Side-chain changes in a nanobody against Bacillaceae glucokinase

The target was glucokinase from Bacillaceae, possibly a single domain of it: MAEKWLVGVDLGGTTTKLAFISLYGEILHKWEIPTDVSDEGKNITVNIAKAIDAKLEELGHSKSEIIGIGMGHLVRLTLPLA

The starting nanobody, numbered sequentially along its chain like the target, was: QVQLVETGGGLVQAGGSLRLSCAASGNISSIFLMGWFRQAPGKQRELVAAIIGGDTPDYADSVKGRFTISRDNTKGSVYLQMNSLKPEDTAVYYCAAYVLGRGLKLNTYWGRGTQVTVSS

Co-folded model of the target and the binder:
Amino acid sequence: MAEKWLVGVDLGGTTTKLAFISLYGEILHKWEIPTDVSDEGKNITVNIAKAIDAKLEELGHSKSEIIGIGMGHLVRLTLPLA
Amino acid sequence: QVQLVETGGGLVQAGGSLRLSCAASGNISSIFLMGWFRQAPGKQRELVAAIIGGDTPDYADSVKGRFTISRDNTKGSVYLQMNSLKPEDTAVYYCAAYVLGRGLKLNTYWGRGTQVTVSS
Repeated sequence: MAEKWLVGVDLGGTTTKLAFISLYGEILHKWEIPTDVSDEGKNITVNIAKAIDAKLEELGHSKSEIIGIGMGHLVRLTLPLA
Repeated sequence: QVQLVETGGGLVQAGGSLRLSCAASGNISSIFLMGWFRQAPGKQRELVAAIIGGDTPDYADSVKGRFTISRDNTKGSVYLQMNSLKPEDTAVYYCAAYVLGRGLKLNTYWGRGTQVTVSS
């Protein structure tokens, strides 16, 4: 059975990098999305959430397997458990 | 660099309580997750409780309702109140802290551990 996961986010000005990470520090999946800086960046958080949801669906996993999100050194987001 | 020191372990009879403390020092402003893991002899280290984002606790099913994690953000300390202890809670308890750096580099820091022994 898979252990619970963390989501790592590295928000860059051009691209935002994302990863699923094990509780023991292993990168499990890695991908990126464009950073939408329009309108003072109002869509950045929504686009991160959509990207996580889409990747979970692609991999056949549910949101309940995510216990936390860390954004590099910038901003932290917390997902509630389902 | 983060250093973690656990205290509060010991020997206790079943049904008893213990309170574990973890003091963090170093670059503590960069920690995005702190938690407690445990390892019994011959078993894999397992998550017991964590605080994500400074305020959202998560617990292993085996400890829900008995254990409470809390954090003093001003001191960088995290605590585990363990009530209604059972012999199966016997393990070395480790404090952990996660820091995520640029390029999605995850740094994990672990304390030396504190022994909890629950006798029947």

Every structure here, and every gain, loss or lack of change in binding, is a computed estimate rather than a measurement.

The first variant, Y98V in CDR3, was predicted to weaken binding. The nanobody's Tyr98 had rested against the target's Leu6 and Leu23 and hydrogen-bonded to the Leu23 backbone. Valine is much shorter and has no hydroxyl, so it probably could do neither job well. The variant could not be placed reliably on the target.

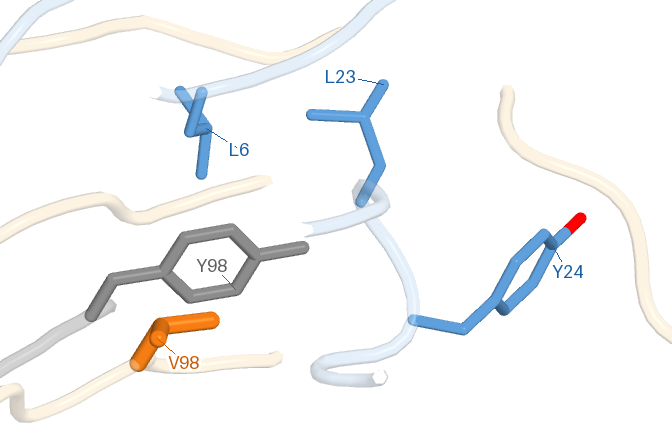
Y98V near the target's Leu6, Leu23 and Tyr24, with the old side chain gray, the new one orange and target residues blue. These views use one predicted model apiece and draw its polar contacts as dashes; some don't hold up in repeat predictions, and the text doesn't count them.

Combining L100R and G103F in CDR3 was predicted to weaken binding greatly. Leu100 had covered the target's Gly8, Gly70 and Met71, while the backbone of Gly103 hydrogen-bonded to the target's Asp10. Two bulkier side chains may have crowded this close approach, but no dependable model of the complex emerged, and neither change could be singled out.

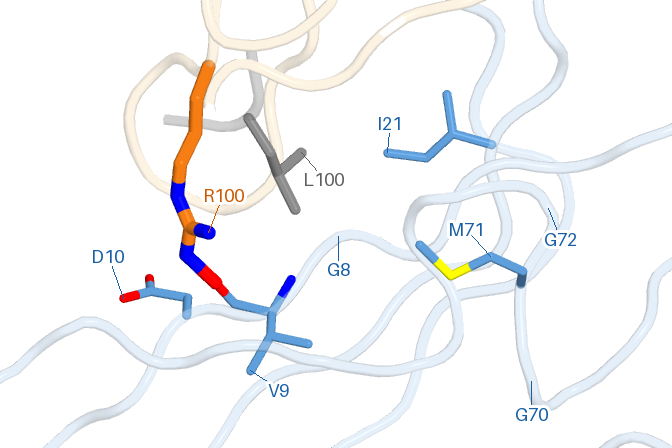
L100R with target residues including Gly8, Asp10, Gly70 and Met71.

S30T in CDR1, together with T108S in CDR3, was also predicted to weaken binding. Ser30 had only grazed the target's Arg76, and Thr108 its Gly25. Such light contacts did not explain why adding one methyl group and removing another left the binding arrangement uncertain.

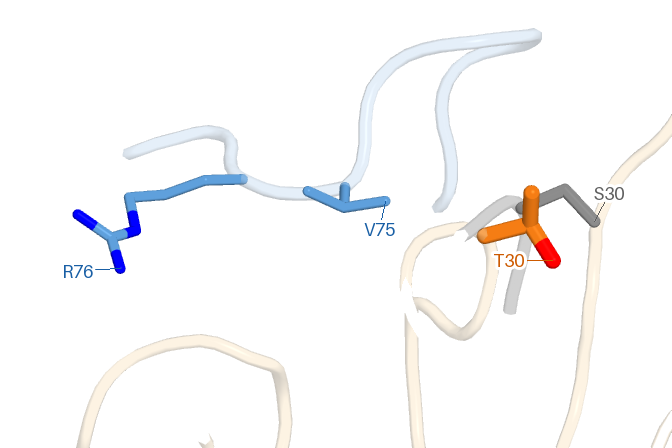
S30T beside the target's Val75 and Arg76.

Weaker binding was predicted for G103R with L106T. Besides giving up the flexible glycine that bonded to the target's Asp10, this variant shortened Leu106, which had lain against the target's Ile21 and Gly25. Threonine offers less hydrophobic surface, a plausible cost, although the complex was too uncertain to show what either new residue did.

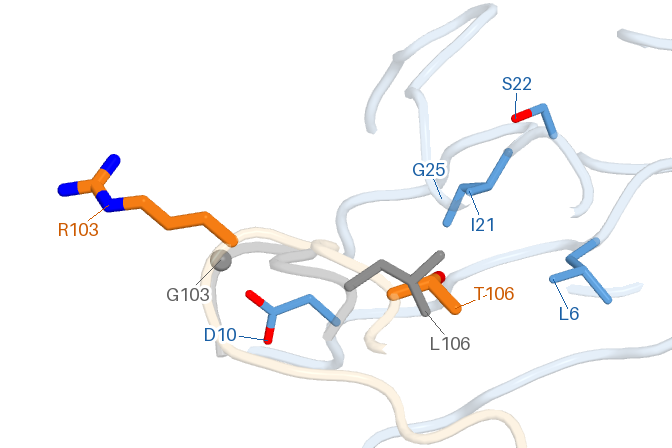
L106T and G103R with the target's Leu6, Asp10, Ile21 and Gly25.

The CDR3 pair L104F and L106Q was predicted to weaken binding. Leu104 had nestled among the target's strands, touching Gly8 through Asp10, Lys17 through Ala19, and Lys30. A rigid ring may have fitted there less well, or a polar glutamine may have been a poor partner for the target's Ile21. Without a trustworthy placement, both explanations stayed open.

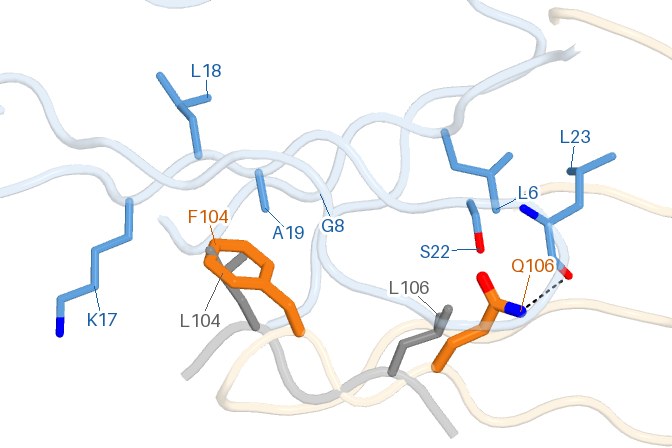
L104F and L106Q with the target's Leu6, Gly8, Lys17, Leu18 and Ala19.

S29E in CDR1 plus G103H was predicted to leave binding about unchanged. Ser29 had brushed the target's Arg76, whereas Glu29 found no lasting partner, and His103 kept only a faint contact with the target's Asp10 in place of the backbone hydrogen bond. Leu106 reached the target's Leu6 as Leu33 left it, and Ile52 lost the target's Gly68. Glycine at 103 thus appeared dispensable, but the starting design remained the running best.

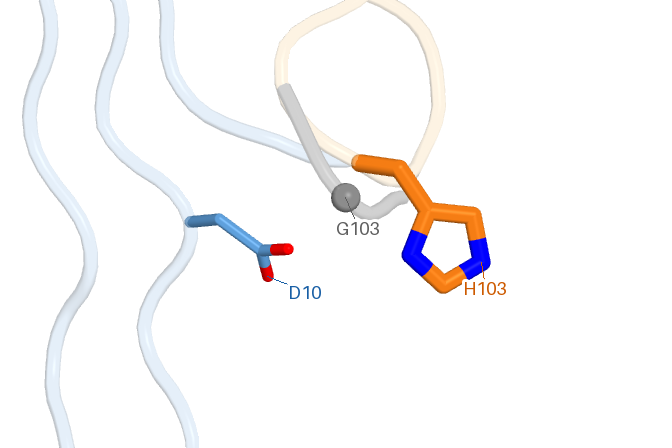
G103H next to the target's Asp10.

With S30N and L106P, binding was predicted to weaken. Ser30 had been marginal, while Leu106 had supplied hydrophobic contact with the target's Ile21 and Gly25. Proline lacks leucine's reach and restricts the backbone, so it may have distorted CDR3. The model settled on no convincing arrangement, and a role for Asn30 could not be excluded.

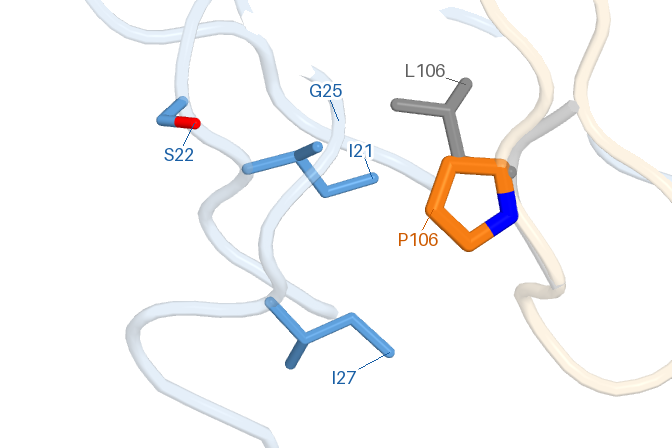
L106P near the target's Ile21, Ser22, Gly25 and Ile27.

The single CDR2 change D58N was predicted to strengthen binding. Asp58 had formed a salt bridge with the target's Lys4; Asn58 lay against the target's Ile67 instead, and Leu100 lost contact with the target's Met71. Exposed salt bridges often yield little because both charges must shed water, and a neutral amide of similar size may have sat more comfortably beside an isoleucine. This variant became the running best.

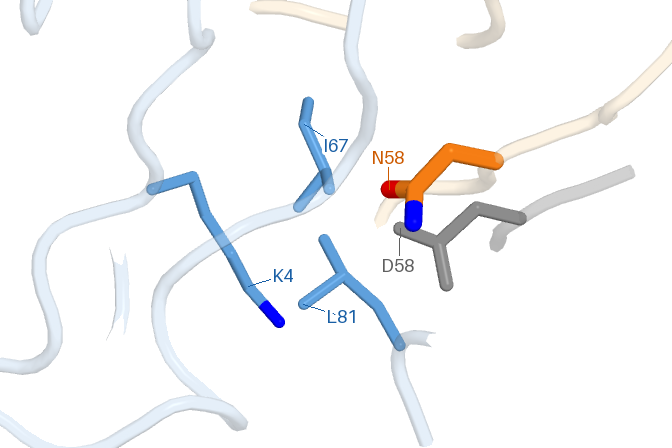
D58N with the target's Lys4, Ile67 and Leu81.

On that background, F32L and L33I in CDR1 were predicted to weaken binding sharply. Both original residues had touched the target's Leu6, and Phe32 also covered its Gly70. The replacements stayed hydrophobic, but one removed a flat ring and the other moved a branch closer to the backbone. No reliable complex resulted, suggesting that shape mattered at one or both positions.

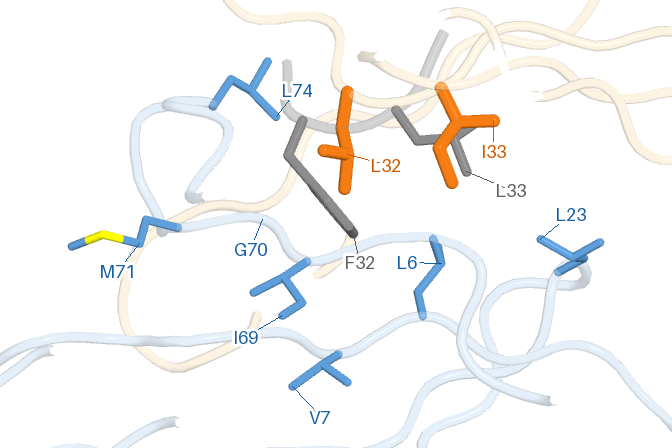
F32L and L33I with target residues including Leu6, Val7, Ile69 and Gly70.

Y98D was predicted to weaken binding by a large margin. In the running best, Tyr98 spanned the target's Leu6, Leu23, Tyr24 and Gly25 and bonded to the Leu23 backbone. Aspartate would put a short, charged group in this largely nonpolar patch, which probably explains why it fared so poorly. Its placement on the target was unresolved.

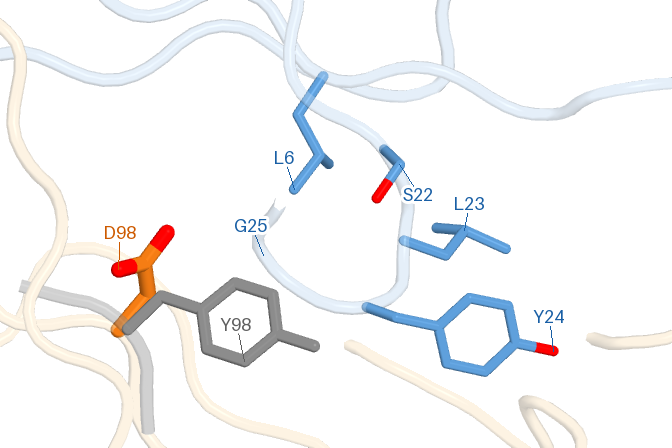
Y98D, laid onto the earlier design's pose, with the target's Leu6, Leu23, Tyr24 and Gly25.

Pairing N58I with L104F was predicted to weaken binding. Ile58 still met the target's Ile67, and Phe104 added the target's Gly8, Ile21 and Ile27 to the leucine's contacts. However, the nanobody shifted: Leu33 moved from the target's Leu6 to its Ile67, and framework residues Phe37 and Arg45 lost their hold on its Tyr24. Local gains may have come at the expense of the overall fit.

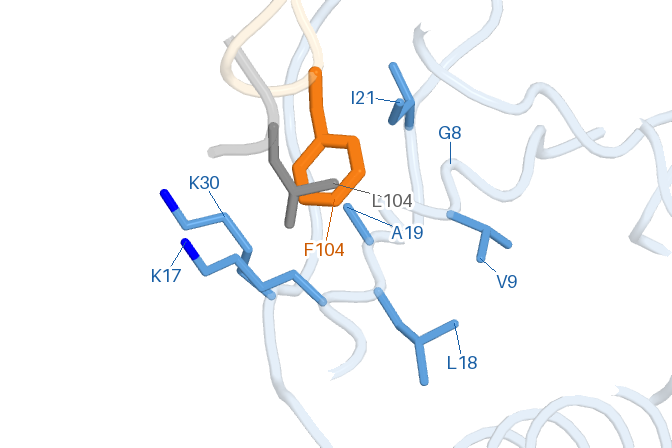
L104F among the target's Gly8, Val9, Lys17, Ala19, Ile21 and Lys30.

Much weaker binding was predicted for I52W in CDR2 combined with Y98I. Ile52 had fitted against the target's Leu6, Ile67 and Gly68, where tryptophan may have been too large. Ile98, like the earlier valine and aspartate, lacked the ring and hydroxyl that reached the target's Leu23. Either could have contributed, and the complex could not be modelled with confidence.

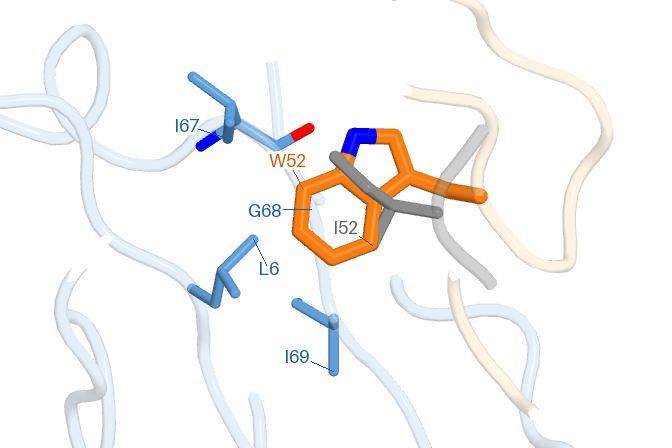
I52W, laid onto the earlier design's pose, with the target's Leu6, Ile67, Gly68 and Ile69.

D55G in CDR2 and L100K in CDR3 were together predicted to strengthen binding. Position 55 had no stable target contact before or after. Leu100 had touched the target's Gly8 and Gly72, whereas Lys100 lay along its Gly70 and Met71 and hydrogen-bonded to its Val9 backbone. Lysine can offer both a nonpolar stem and a polar tip, and it is slimmer than the arginine tried earlier.

The nanobody also shifted: Phe32, Leu33 and Ile52 left the target's Leu6, with Phe32 gaining its Gly68 and Ile69, and Leu33 its Ile67. Gly55 might have helped by loosening CDR2 or removing a charge, so the credit belonged to the pair. Both changes entered the running best.

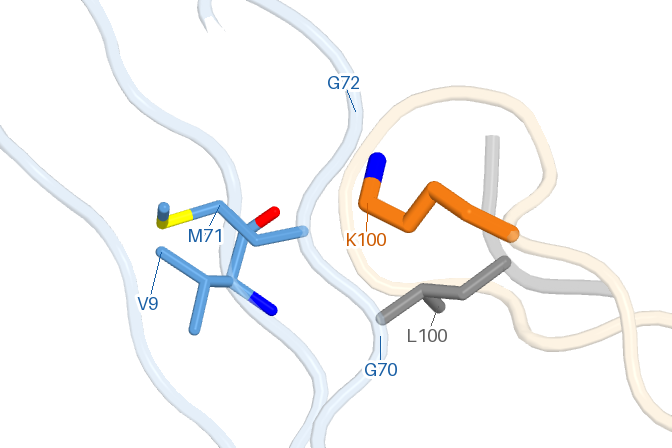
L100K, with the old binder laid onto the new pose, beside the target's Val9, Gly70, Met71 and Gly72.

Next, G101L in CDR3 was predicted to weaken binding. Neither residue made a persistent contact with the target, and Leu104 even gained the target's Gly8, so the contacts did not account for the loss. Glycine may have allowed a loop conformation that leucine disfavored.

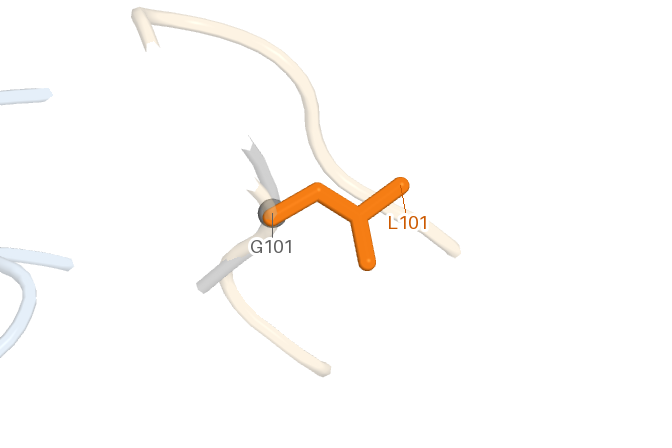
G101L, with no target residue close enough to be drawn.

Stronger binding was predicted for I52T with T108V. Ile52 had by now only skimmed the target's Ile67 and Gly68, and Thr52 kept a light touch on Ile67. Val108 retained threonine's slight contact with the target's Leu23 and added one with its Tyr24. Swapping a hydroxyl for a methyl may have suited those neighbors, but such faint contacts did not establish a cause. The pair was carried into the running best.

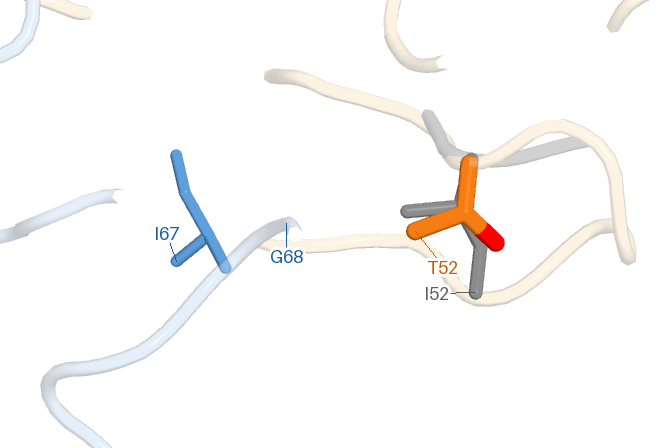
I52T beside the target's Ile67 and Gly68.

K100L with L106D was predicted to weaken binding severely. The nanobody adopted a different orientation, with Leu100 against the target's Lys17, Leu18 and Ala19, whereas Lys100 had been at its Gly70 and Met71. Leu106 had contacted the target's Leu6, Gly8 and Ile21, but Asp106 held on to nothing. Since earlier designs had accommodated Leu100, the charge at 106 was the likelier cause, though it was not tested alone.

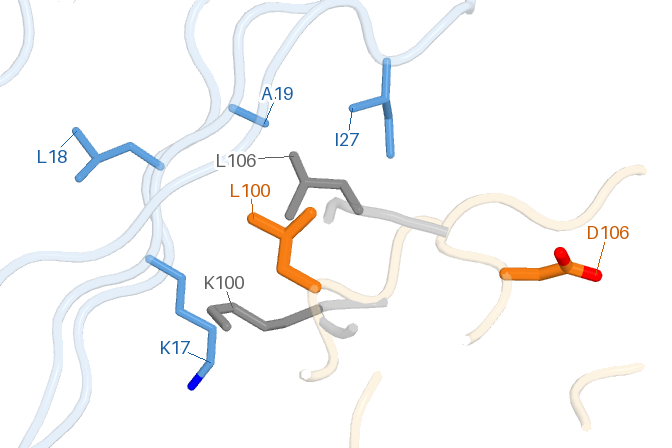
K100L and L106D, with the old binder laid onto the new pose, near the target's Lys17, Leu18, Ala19 and Ile27.

On its own, N58L was predicted to weaken binding greatly. Leu58 touched the target's Ile67 just as asparagine had, but Phe32 lost the target's Gly68 and framework Leu47 lost its Lys4. Taken with the aspartate and isoleucine variants, this suggested that the position suited a compact, neutral, polar group, and that a hydrophobic one might disturb nearby contacts.

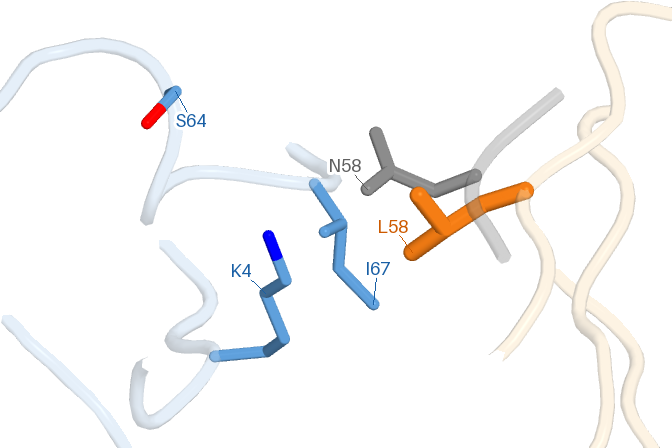
N58L with the target's Lys4, Ser64 and Ile67.

Y98L combined with K100I was predicted to weaken binding substantially. Leu98 reached only the target's Gly25, giving up tyrosine's contacts with Leu6 and Leu23 and the backbone hydrogen bond. Ile100 moved from lysine's site at the target's Gly70 and Met71 to its Gly8, Ile21 and Gly72. As the nanobody shifted, Phe32 and Leu33 returned to the target's Leu6, but Phe37 lost its Leu23 and Arg45 its Tyr24. The two changes' shares could not be separated.

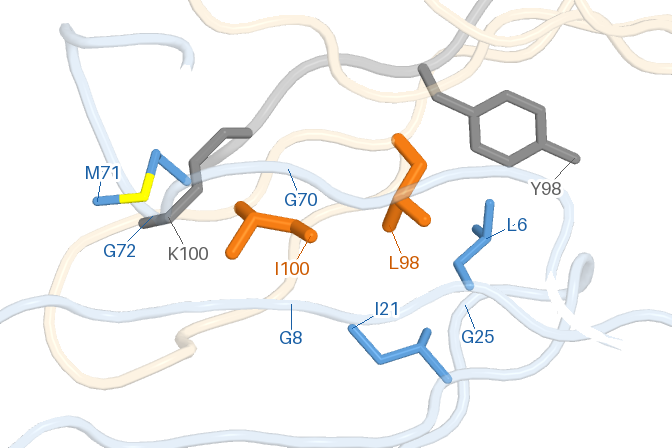
K100I and Y98L with the target's Leu6, Gly8, Ile21, Gly25, Gly70 and Met71.

The best design overall carried I52T, D55G, D58N, L100K and T108V. It was predicted to bind far more strongly than the start, with a confidently modelled interface: QVQLVETGGGLVQAGGSLRLSCAASGNISSIFLMGWFRQAPGKQRELVAAITGGGTPNYADSVKGRFTISRDNTKGSVYLQMNSLKPEDTAVYYCAAYVKGRGLKLNVYWGRGTQVTVSS

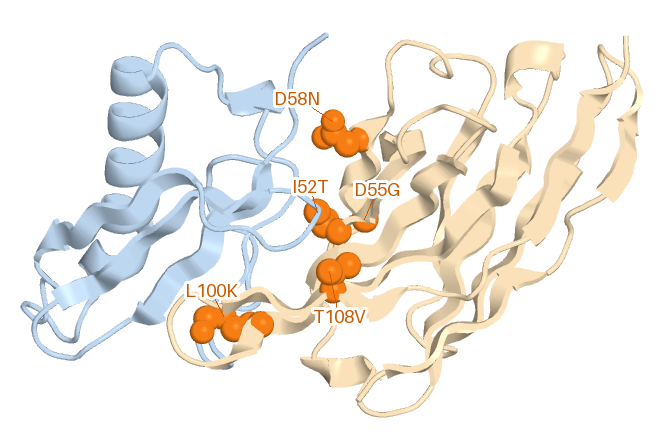
The whole final complex, with the target pale blue, the binder pale orange and side chains that differ from the start shown as orange spheres.

For this target, the predictions favored a largely hydrophobic interface with a few well-placed polar groups. The clearest preference was for the nanobody's Tyr98, with its ring against the target's Leu6 and Leu23 and a hydrogen bond to the Leu23 backbone. They also favored Leu104 among the strands around the target's Val9 and Ala19, Leu106 by its Leu6 and Ile21, and Phe32 and Leu33 along its Ile67 to Gly70, although these were only changed in pairs. The framework completed the surface, with Phe37, Arg45, Leu47 and Trp110 gathered around the target's Leu23 and Tyr24.

Elsewhere, the predictions favored a neutral amide at nanobody position 58 beside the target's Ile67, and glycine at 101. Lys100 by the target's Gly70 and Met71 was favored in combination with Gly55, as was Thr52 with Val108. They argued against shortening Tyr98, putting a branched hydrophobic residue at 58, and placing a polar residue, a charge or proline at 106. Extra bulk or hydrophobicity was no dependable route to stronger predicted binding, particularly when it came with a shift that cost the framework its hold on the target's Tyr24.